Editing a minibinder against a bacterial VapC toxin

A methionine lies on one helix of this target, in a nonpolar patch that it shares with proline, leucine and valine side chains and that is bordered by lysines and glutamines. The target is a VapC family toxin from a bacterial type II toxin-antitoxin system.

Target sequence: MYLLDTNIWLWMVEEPQRLSAEIATIVKNADNYPFFLSAISVWEVAKKVSLGKLGLSIPVRDWLDKATQDQFIHILPLSVNVSLESTILPGTFHKDPADQIIVATARHHNLTILTADNLIRTYPHVKTISNQSHSSYIPGP

Starting minibinder, 72 residues: MKMEKEFEKLLKELSKIKKEPVRHYGQFQLEFIYELYMYDYKSGKMSEEEVDKEFEEDAKELKKQVKRLLKR

The predicted pose of the binder on its target:
Amino acid sequence: MYLLDTNIWLWMVEEPQRLSAEIATIVKNADNYPFFLSAISVWEVAKKVSLGKLGLSIPVRDWLDKATQDQFIHILPLSVNVSLESTILPGTFHKDPADQIIVATARHHNLTILTADNLIRTYPHVKTISNQSHSSYIPGP
Amino acid sequence: MKMEKEFEKLLKELSKIKKEPVRHYGQFQLEFIYELYMYDYKSGKMSEEEVDKEFEEDAKELKKQVKRLLKR
């Protein structure tokens, strides 16, 4: 089962062409649904829109309502356990709070992160599938 | 493009599904697949013939997935 980082979730909805062929294949398979999402990713999108750093195809409230429907997404809360774990992650990890919470959420729920973030990809204490390719979806023969 | 006509036809068919979660899943997947192939066509990565063929194959798989979800 998969946890989306914020950018993978955003691209899945707005810019599918930015996904690697591997991740696009995962998204097209009904057996991988629902995907998991940290509540912090919802906040990140709302915050970036509020700052004018992110433009969406429709107003942010409508976008969030559509992008978090239960058949697509199961939202995982920032629980007491996840909050604590995000501050004591093993080894050395980047101090971005959202990345820390996403990684702690995945560790707590034993999920694999679909990620475009190189710092999450290289962190050895969480399972990841990286968005490594710039190429579009490659069709069959 | 056959892909554009098939997209419009299937979008209309999916809109008739009464089970809202299945309808929304189908609509999302159809749009996801269409955007991927349209990007590949416009960028020159795939020819019109290639996108028409590959979209048709993905659309068939989507119909199978929707049918399975409706049985649940």

The starting binder laid its second helix across this patch, with its third helix reaching the edge. Each variant was made from, and compared with, the best design so far, called the parent sequence. All structures and outcomes here were computed, and none was measured in an experiment.

1. K45E with Q65K, on this target: a probable impairment, and a large one. Binder Lys45 sat in a loop without lasting target contact, while Gln65, on the third helix, hydrogen-bonded to the backbone of target Lys28 and rested against Ala30. The variant could not be placed reliably on the target. Disturbing that backbone bond is a plausible cause, but neither edit was tested alone. Both were dropped.

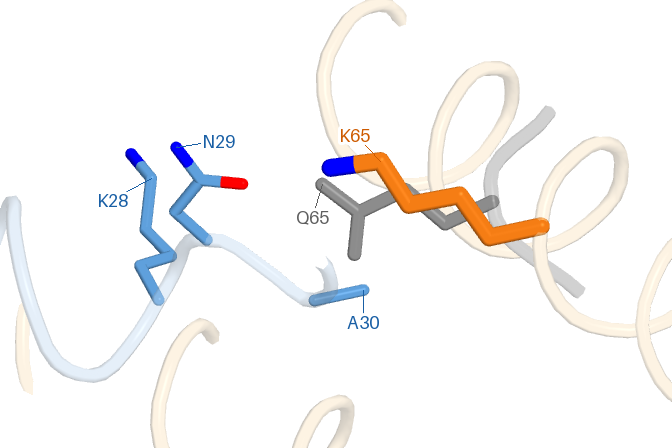
Q65K is shown near target Lys28, Asn29 and Ala30, with the old side chain gray, the new one orange and target residues blue. Each close-up shows one of several predicted models, with close polar atoms joined by dashes; the text follows the consensus of the predictions, so the two can differ.

2. F32V and M46F in the binder: likely a far poorer binder than the parent sequence. Binder Phe32, on the second helix, had nestled among target Pro16, Leu19, Ala24, Val27 and Lys28, whereas binder Met46 lay in a loop outside the interface. No dependable arrangement of the complex emerged. Valine was probably too short to fill the ring's place, although the loop edit may have contributed. The parent sequence stayed.

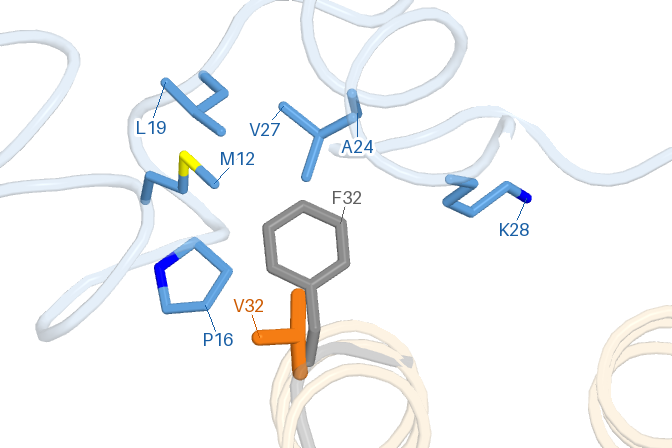
F32V is laid onto the earlier design's pose, among target Met12, Pro16, Leu19, Ala24, Val27 and Lys28.

3. With Y25F and V51A in place, the modelled binder appeared to outbind the parent sequence. Binder Tyr25, on the second helix, had hydrogen-bonded to the backbone of target Ala30. Phenylalanine gave up that bond but still lay against target Ala30, Tyr33 and Phe72, while binder His24 eased away from target Gln69. Position 51, on the third helix, had no steady target contact in either form. The contacts do not explain the gain, but they suggest the hydroxyl was dispensable. Both edits were carried forward.

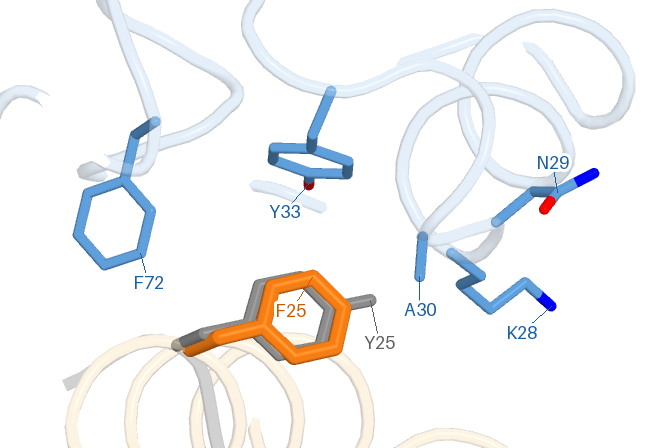
Y25F is shown beside target Ala30, Tyr33 and Phe72.

4. In terms of predicted binding, E35K was an improvement over the parent sequence. Binder Glu35, on the second helix, had only leaned on target Pro16. Lysine kept that contact and added a hydrogen bond to the backbone of target Val13. Its amine can donate to a backbone carbonyl, as a carboxylate cannot, which probably accounts for the gain. Nearby, binder Phe32 reached target Met12, and binder Leu36 reached target Gln17. The edit was kept.

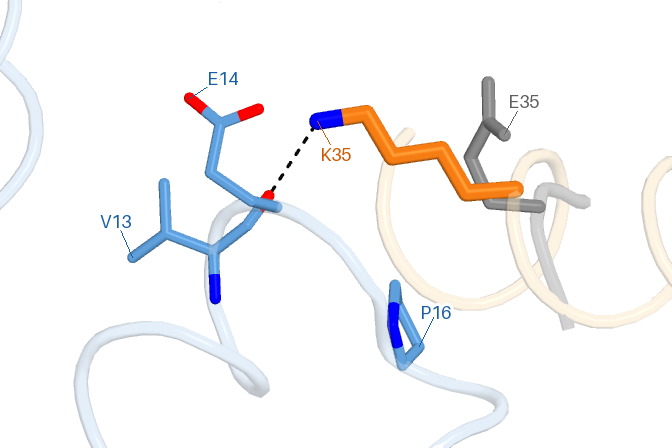
E35K is shown with target Val13, Glu14 and Pro16.

5. As long as K35A and L36F were included, the binder was expected to underperform the parent sequence. Binder Ala35 still touched target Pro16 but could not bond to Val13. Next door, binder Phe36 kept leucine's contacts with target Pro16 and Gln17 and added Ala24. The salt bridge from binder Glu31 to target Lys66 also disappeared. The lost polar contacts may have outweighed the extra packing, and neither edit was retained.

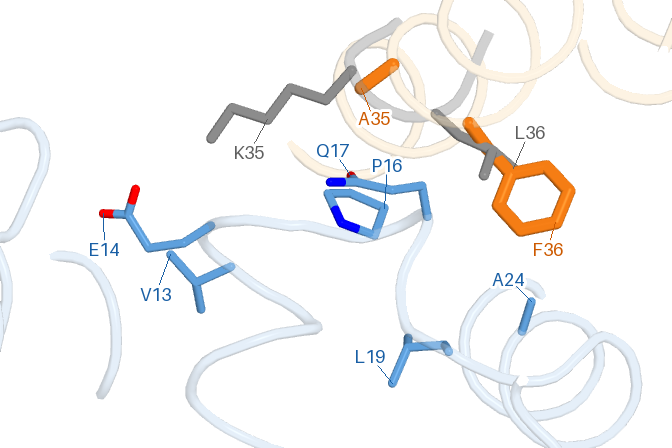
L36F and K35A are shown near target Val13, Pro16, Gln17 and Ala24.

6. F28V with Q65I, on this target: probably a severe impairment. Binder Phe28, midway along the second helix, had pressed against target Met12, Val13, Val27 and Phe72, and binder Gln65 had bonded to the backbone of target Lys28 and Ala30. The variant had no trustworthy placement. Valine lacks the ring's reach and isoleucine's side chain cannot hydrogen-bond, so either edit could have been responsible. Both were discarded.

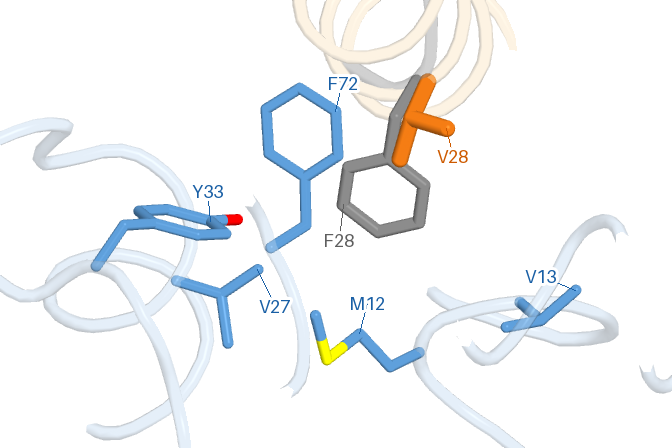
F28V is shown among target Met12, Val13, Val27, Tyr33 and Phe72.

7. F28H and F32Y in the binder: likely a much weaker binder than the parent sequence. Binder His28 kept only target Phe72, losing Met12, Val13 and Val27. Binder Tyr32 held most of its pocket but lost target Ala24, and binder Gln29 and Ile33 no longer packed against target Lys28. Both edits made a ring more polar, which probably suited this nonpolar surface poorly. A new salt bridge from binder Arg72 to target Asp31 did not compensate, and the pair was dropped.

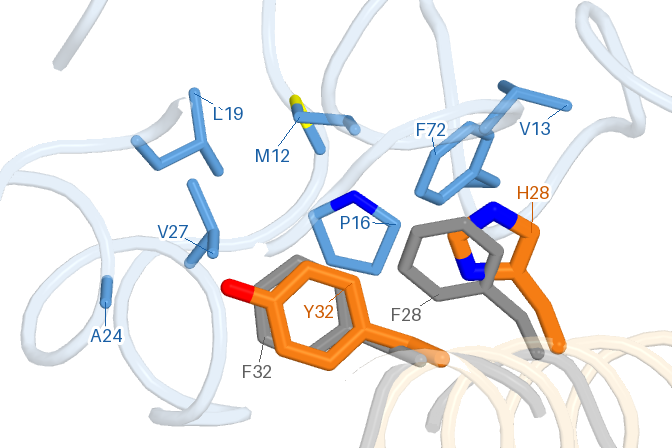
F32Y and F28H are shown with target Met12, Val13, Pro16, Leu19, Ala24, Val27 and Phe72.

8. With P21S and R68N in place, the modelled binder appeared to match the parent sequence. Binder Pro21, at the start of the second helix, had rested on target Gln71, which serine only grazed. On the third helix, asparagine removed the salt bridge from binder Arg68 to target Asp31. Both contacts seemed to contribute little, as is common at an interface's water-exposed rim. The parent sequence was unchanged.

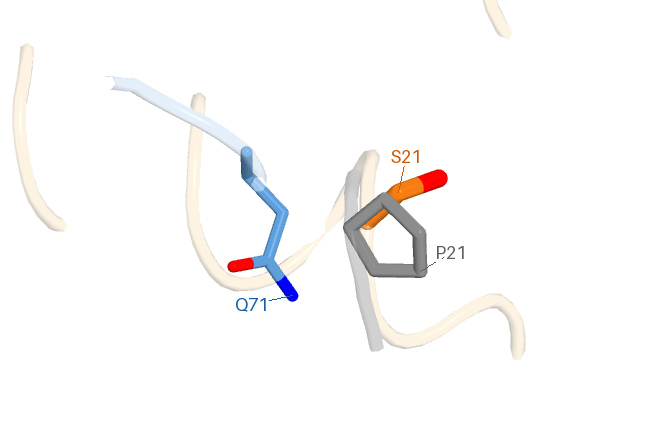
P21S is shown next to target Gln71.

9. In terms of predicted binding, F32Y with R72N was a long step backward from the parent sequence. Binder Tyr32 again lost target Ala24, and binder Ile33 again lost target Lys28. The binder's last residue, Arg72, had merely brushed target Asp31, and asparagine made no lasting contact. Because so little changed there, suspicion falls mainly on the tyrosine hydroxyl, which is costly to bury without a partner. Neither edit was kept.

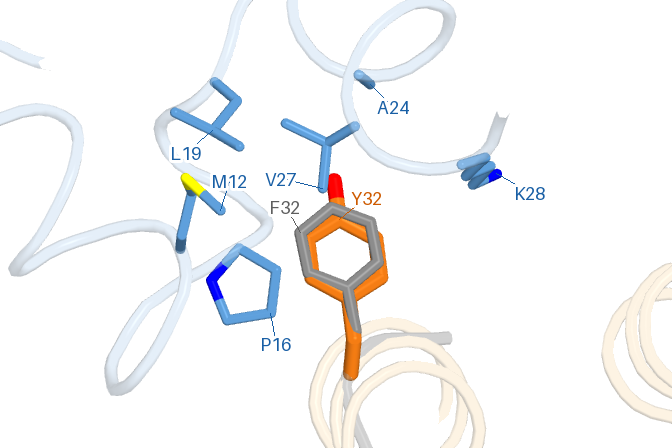
F32Y is shown among target Met12, Pro16, Leu19, Ala24, Val27 and Lys28.

10. F25A with F28N, on this target: a probable impairment, by a wide margin. Binder Phe25 had covered target Ala30 and Tyr33, and binder Phe28 had covered target Met12, Val13, Val27 and Phe72. With both rings gone, the complex could not be modelled with confidence. Too much nonpolar surface was probably lost, though each edit's share is unknown. The parent sequence stood.

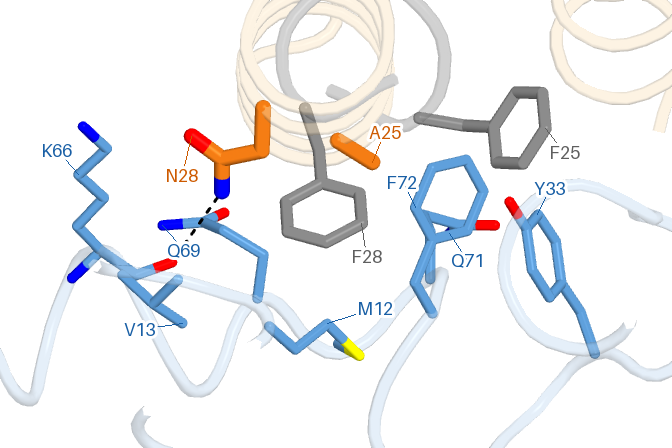
F28N and F25A are shown near target Met12, Val13, Tyr33 and Phe72.

11. Y34F in the binder: likely on par with the parent sequence. Although position 34 belonged to the second helix, neither ring made steady contact with the target, so removing the hydroxyl presumably mattered little. A salt bridge formed elsewhere, between binder Arg72 and target Asp31, without evident benefit. The edit was not carried forward.

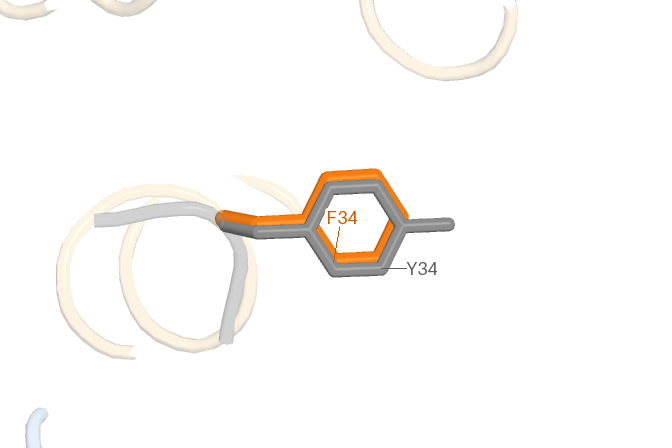
Y34F is shown with no target residue close enough to be drawn.

12. With E31Y in place, the binder appeared to equal the parent sequence in computed binding. Binder Glu31, on the second helix, had formed a salt bridge with target Lys66, whereas tyrosine found no stable partner. That bridge therefore seemed expendable, which makes its loss a less likely explanation for variant 5. Glutamate stayed.

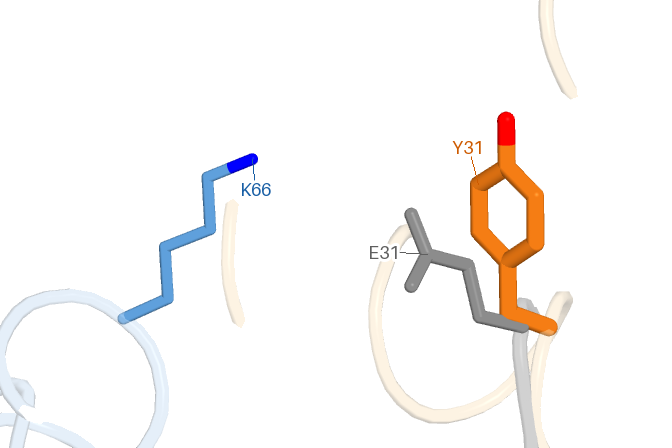
E31Y is shown beside target Lys66.

13. In terms of predicted binding, H24V with F25W was an improvement over the parent sequence. Binder His24, early in the second helix, had touched target Gln69, and valine settled against Gln71 and Phe72 instead. Binder Trp25 kept phenylalanine's partners, target Ala30 and Tyr33. Binder Leu69 also reached target Ala30, while binder Gln29 slipped off target Lys28. A broader ring and a nonpolar neighbour may have fitted this end of the site more closely. Both edits were carried forward.

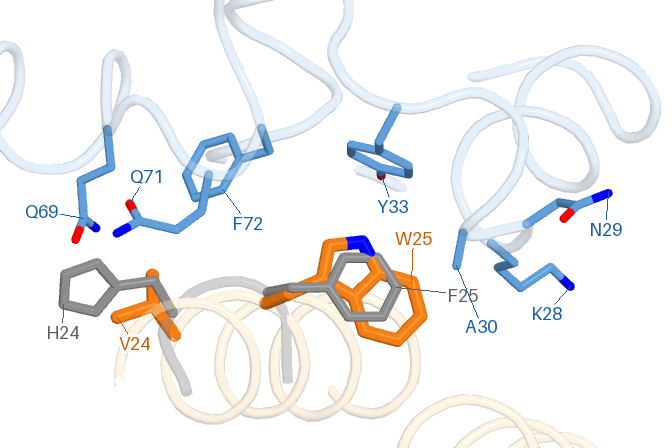
F25W and H24V are shown with target Ala30, Tyr33, Gln69, Gln71 and Phe72.

14. As long as P21L and F32W were included, the binder was expected to fall far short of the parent sequence. Binder Leu21 touched target Gln71, as proline had. Binder Trp32 kept most of the pocket but traded packing against target Met12 for a hydrogen bond to its backbone. Binder Ile33 lost target Lys28, and binder Glu31 lost target Lys66. The larger ring may have nudged the helix out of position, though replacing a proline could also have mattered. Both edits were dropped.

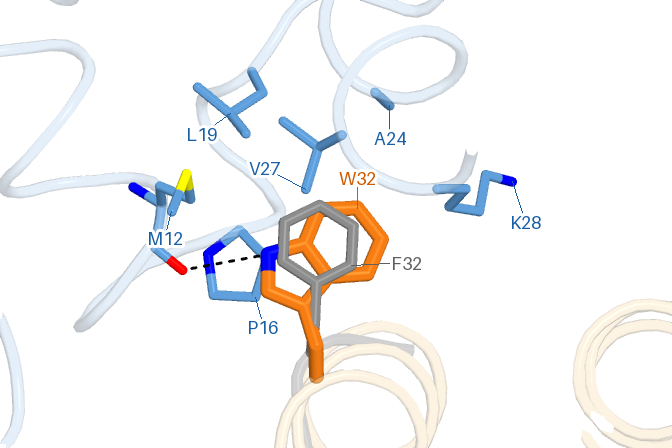
F32W is shown among target Met12, Pro16, Leu19, Ala24, Val27 and Lys28.

15. W25M on this target: a probable impairment. Binder Met25 still met target Ala30 and Tyr33, and binder Phe28 and Gln29 even gained contacts, but binder Leu69 lost target Ala30. A slim, flexible chain probably covered this surface less well than a broad, rigid ring. Tryptophan was retained.

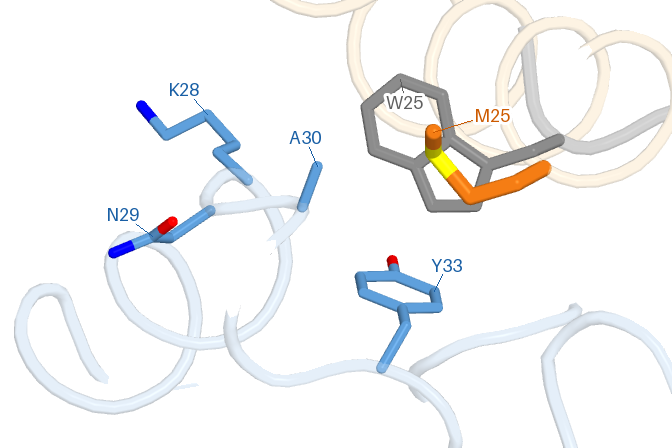
W25M is shown near target Lys28, Asn29, Ala30 and Tyr33.

16. W25Y in the binder: likely a poorer binder than the parent sequence. Returning to the starting residue restored the hydrogen bond to the backbone of target Ala30 and preserved packing against Ala30 and Tyr33. Ring area thus seemed to count for more than that bond. This single edit supports a contribution from binder Trp25 itself, while leaving that of Val24 unresolved. The parent sequence stayed.

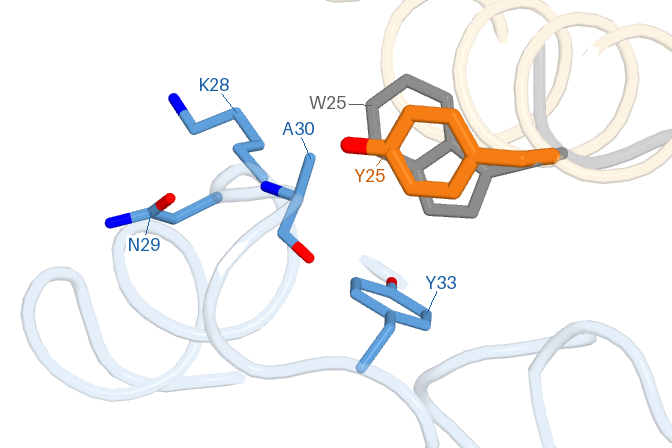
W25Y is shown beside target Lys28, Asn29, Ala30 and Tyr33.

17. With L36K in place, the modelled binder appeared to match the parent sequence. Binder Leu36 had lain against target Pro16 and Gln17, and lysine kept only Gln17. The position was probably exposed enough for a charged tip to stay in water. Such tolerance hints that K35A was the costlier edit in variant 5, although L36F was never tested alone. Leucine was kept.

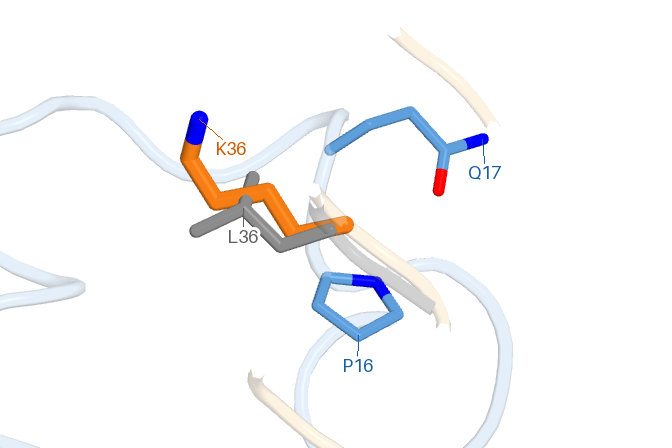
L36K is shown with target Pro16 and Gln17.

The best design overall was variant 13. It differed from the start by H24V, Y25W, E35K and V51A, had a confidently modelled interface, and was predicted to bind far better than the starting sequence.

Final sequence: MKMEKEFEKLLKELSKIKKEPVRVWGQFQLEFIYKLYMYDYKSGKMSEEEADKEFEEDAKELKKQVKRLLKR

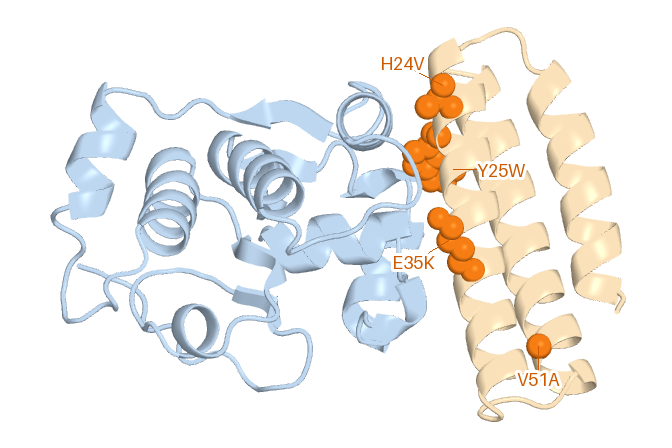
The whole final complex is shown with the target pale blue, the binder pale orange and the side chains that differ from the start as orange spheres.

Against this target, the predictions favor a helix that presents phenylalanine at binder positions 28 and 32 to the nonpolar patch around target Met12 and Val27. Every variant that put a smaller, larger or more polar residue at one of these positions fared far worse, although each carried two edits. At binder position 25, they favor tryptophan over tyrosine or methionine for covering target Ala30 and Tyr33, with valine at 24 as a compatible neighbour. At binder position 35, they favor lysine, which can donate a hydrogen bond to the backbone of target Val13.

Binder Gln65, which bonded to the target backbone, seems worth preserving, though it too was changed only in pairs. Binder positions 21, 31, 34, 36 and 68 each tolerated a substitution, even where a salt bridge was lost. The predictions chiefly favor leaving the two central phenylalanines alone, and avoiding edits that trade a close nonpolar fit for a hydroxyl or an extra hydrogen bond.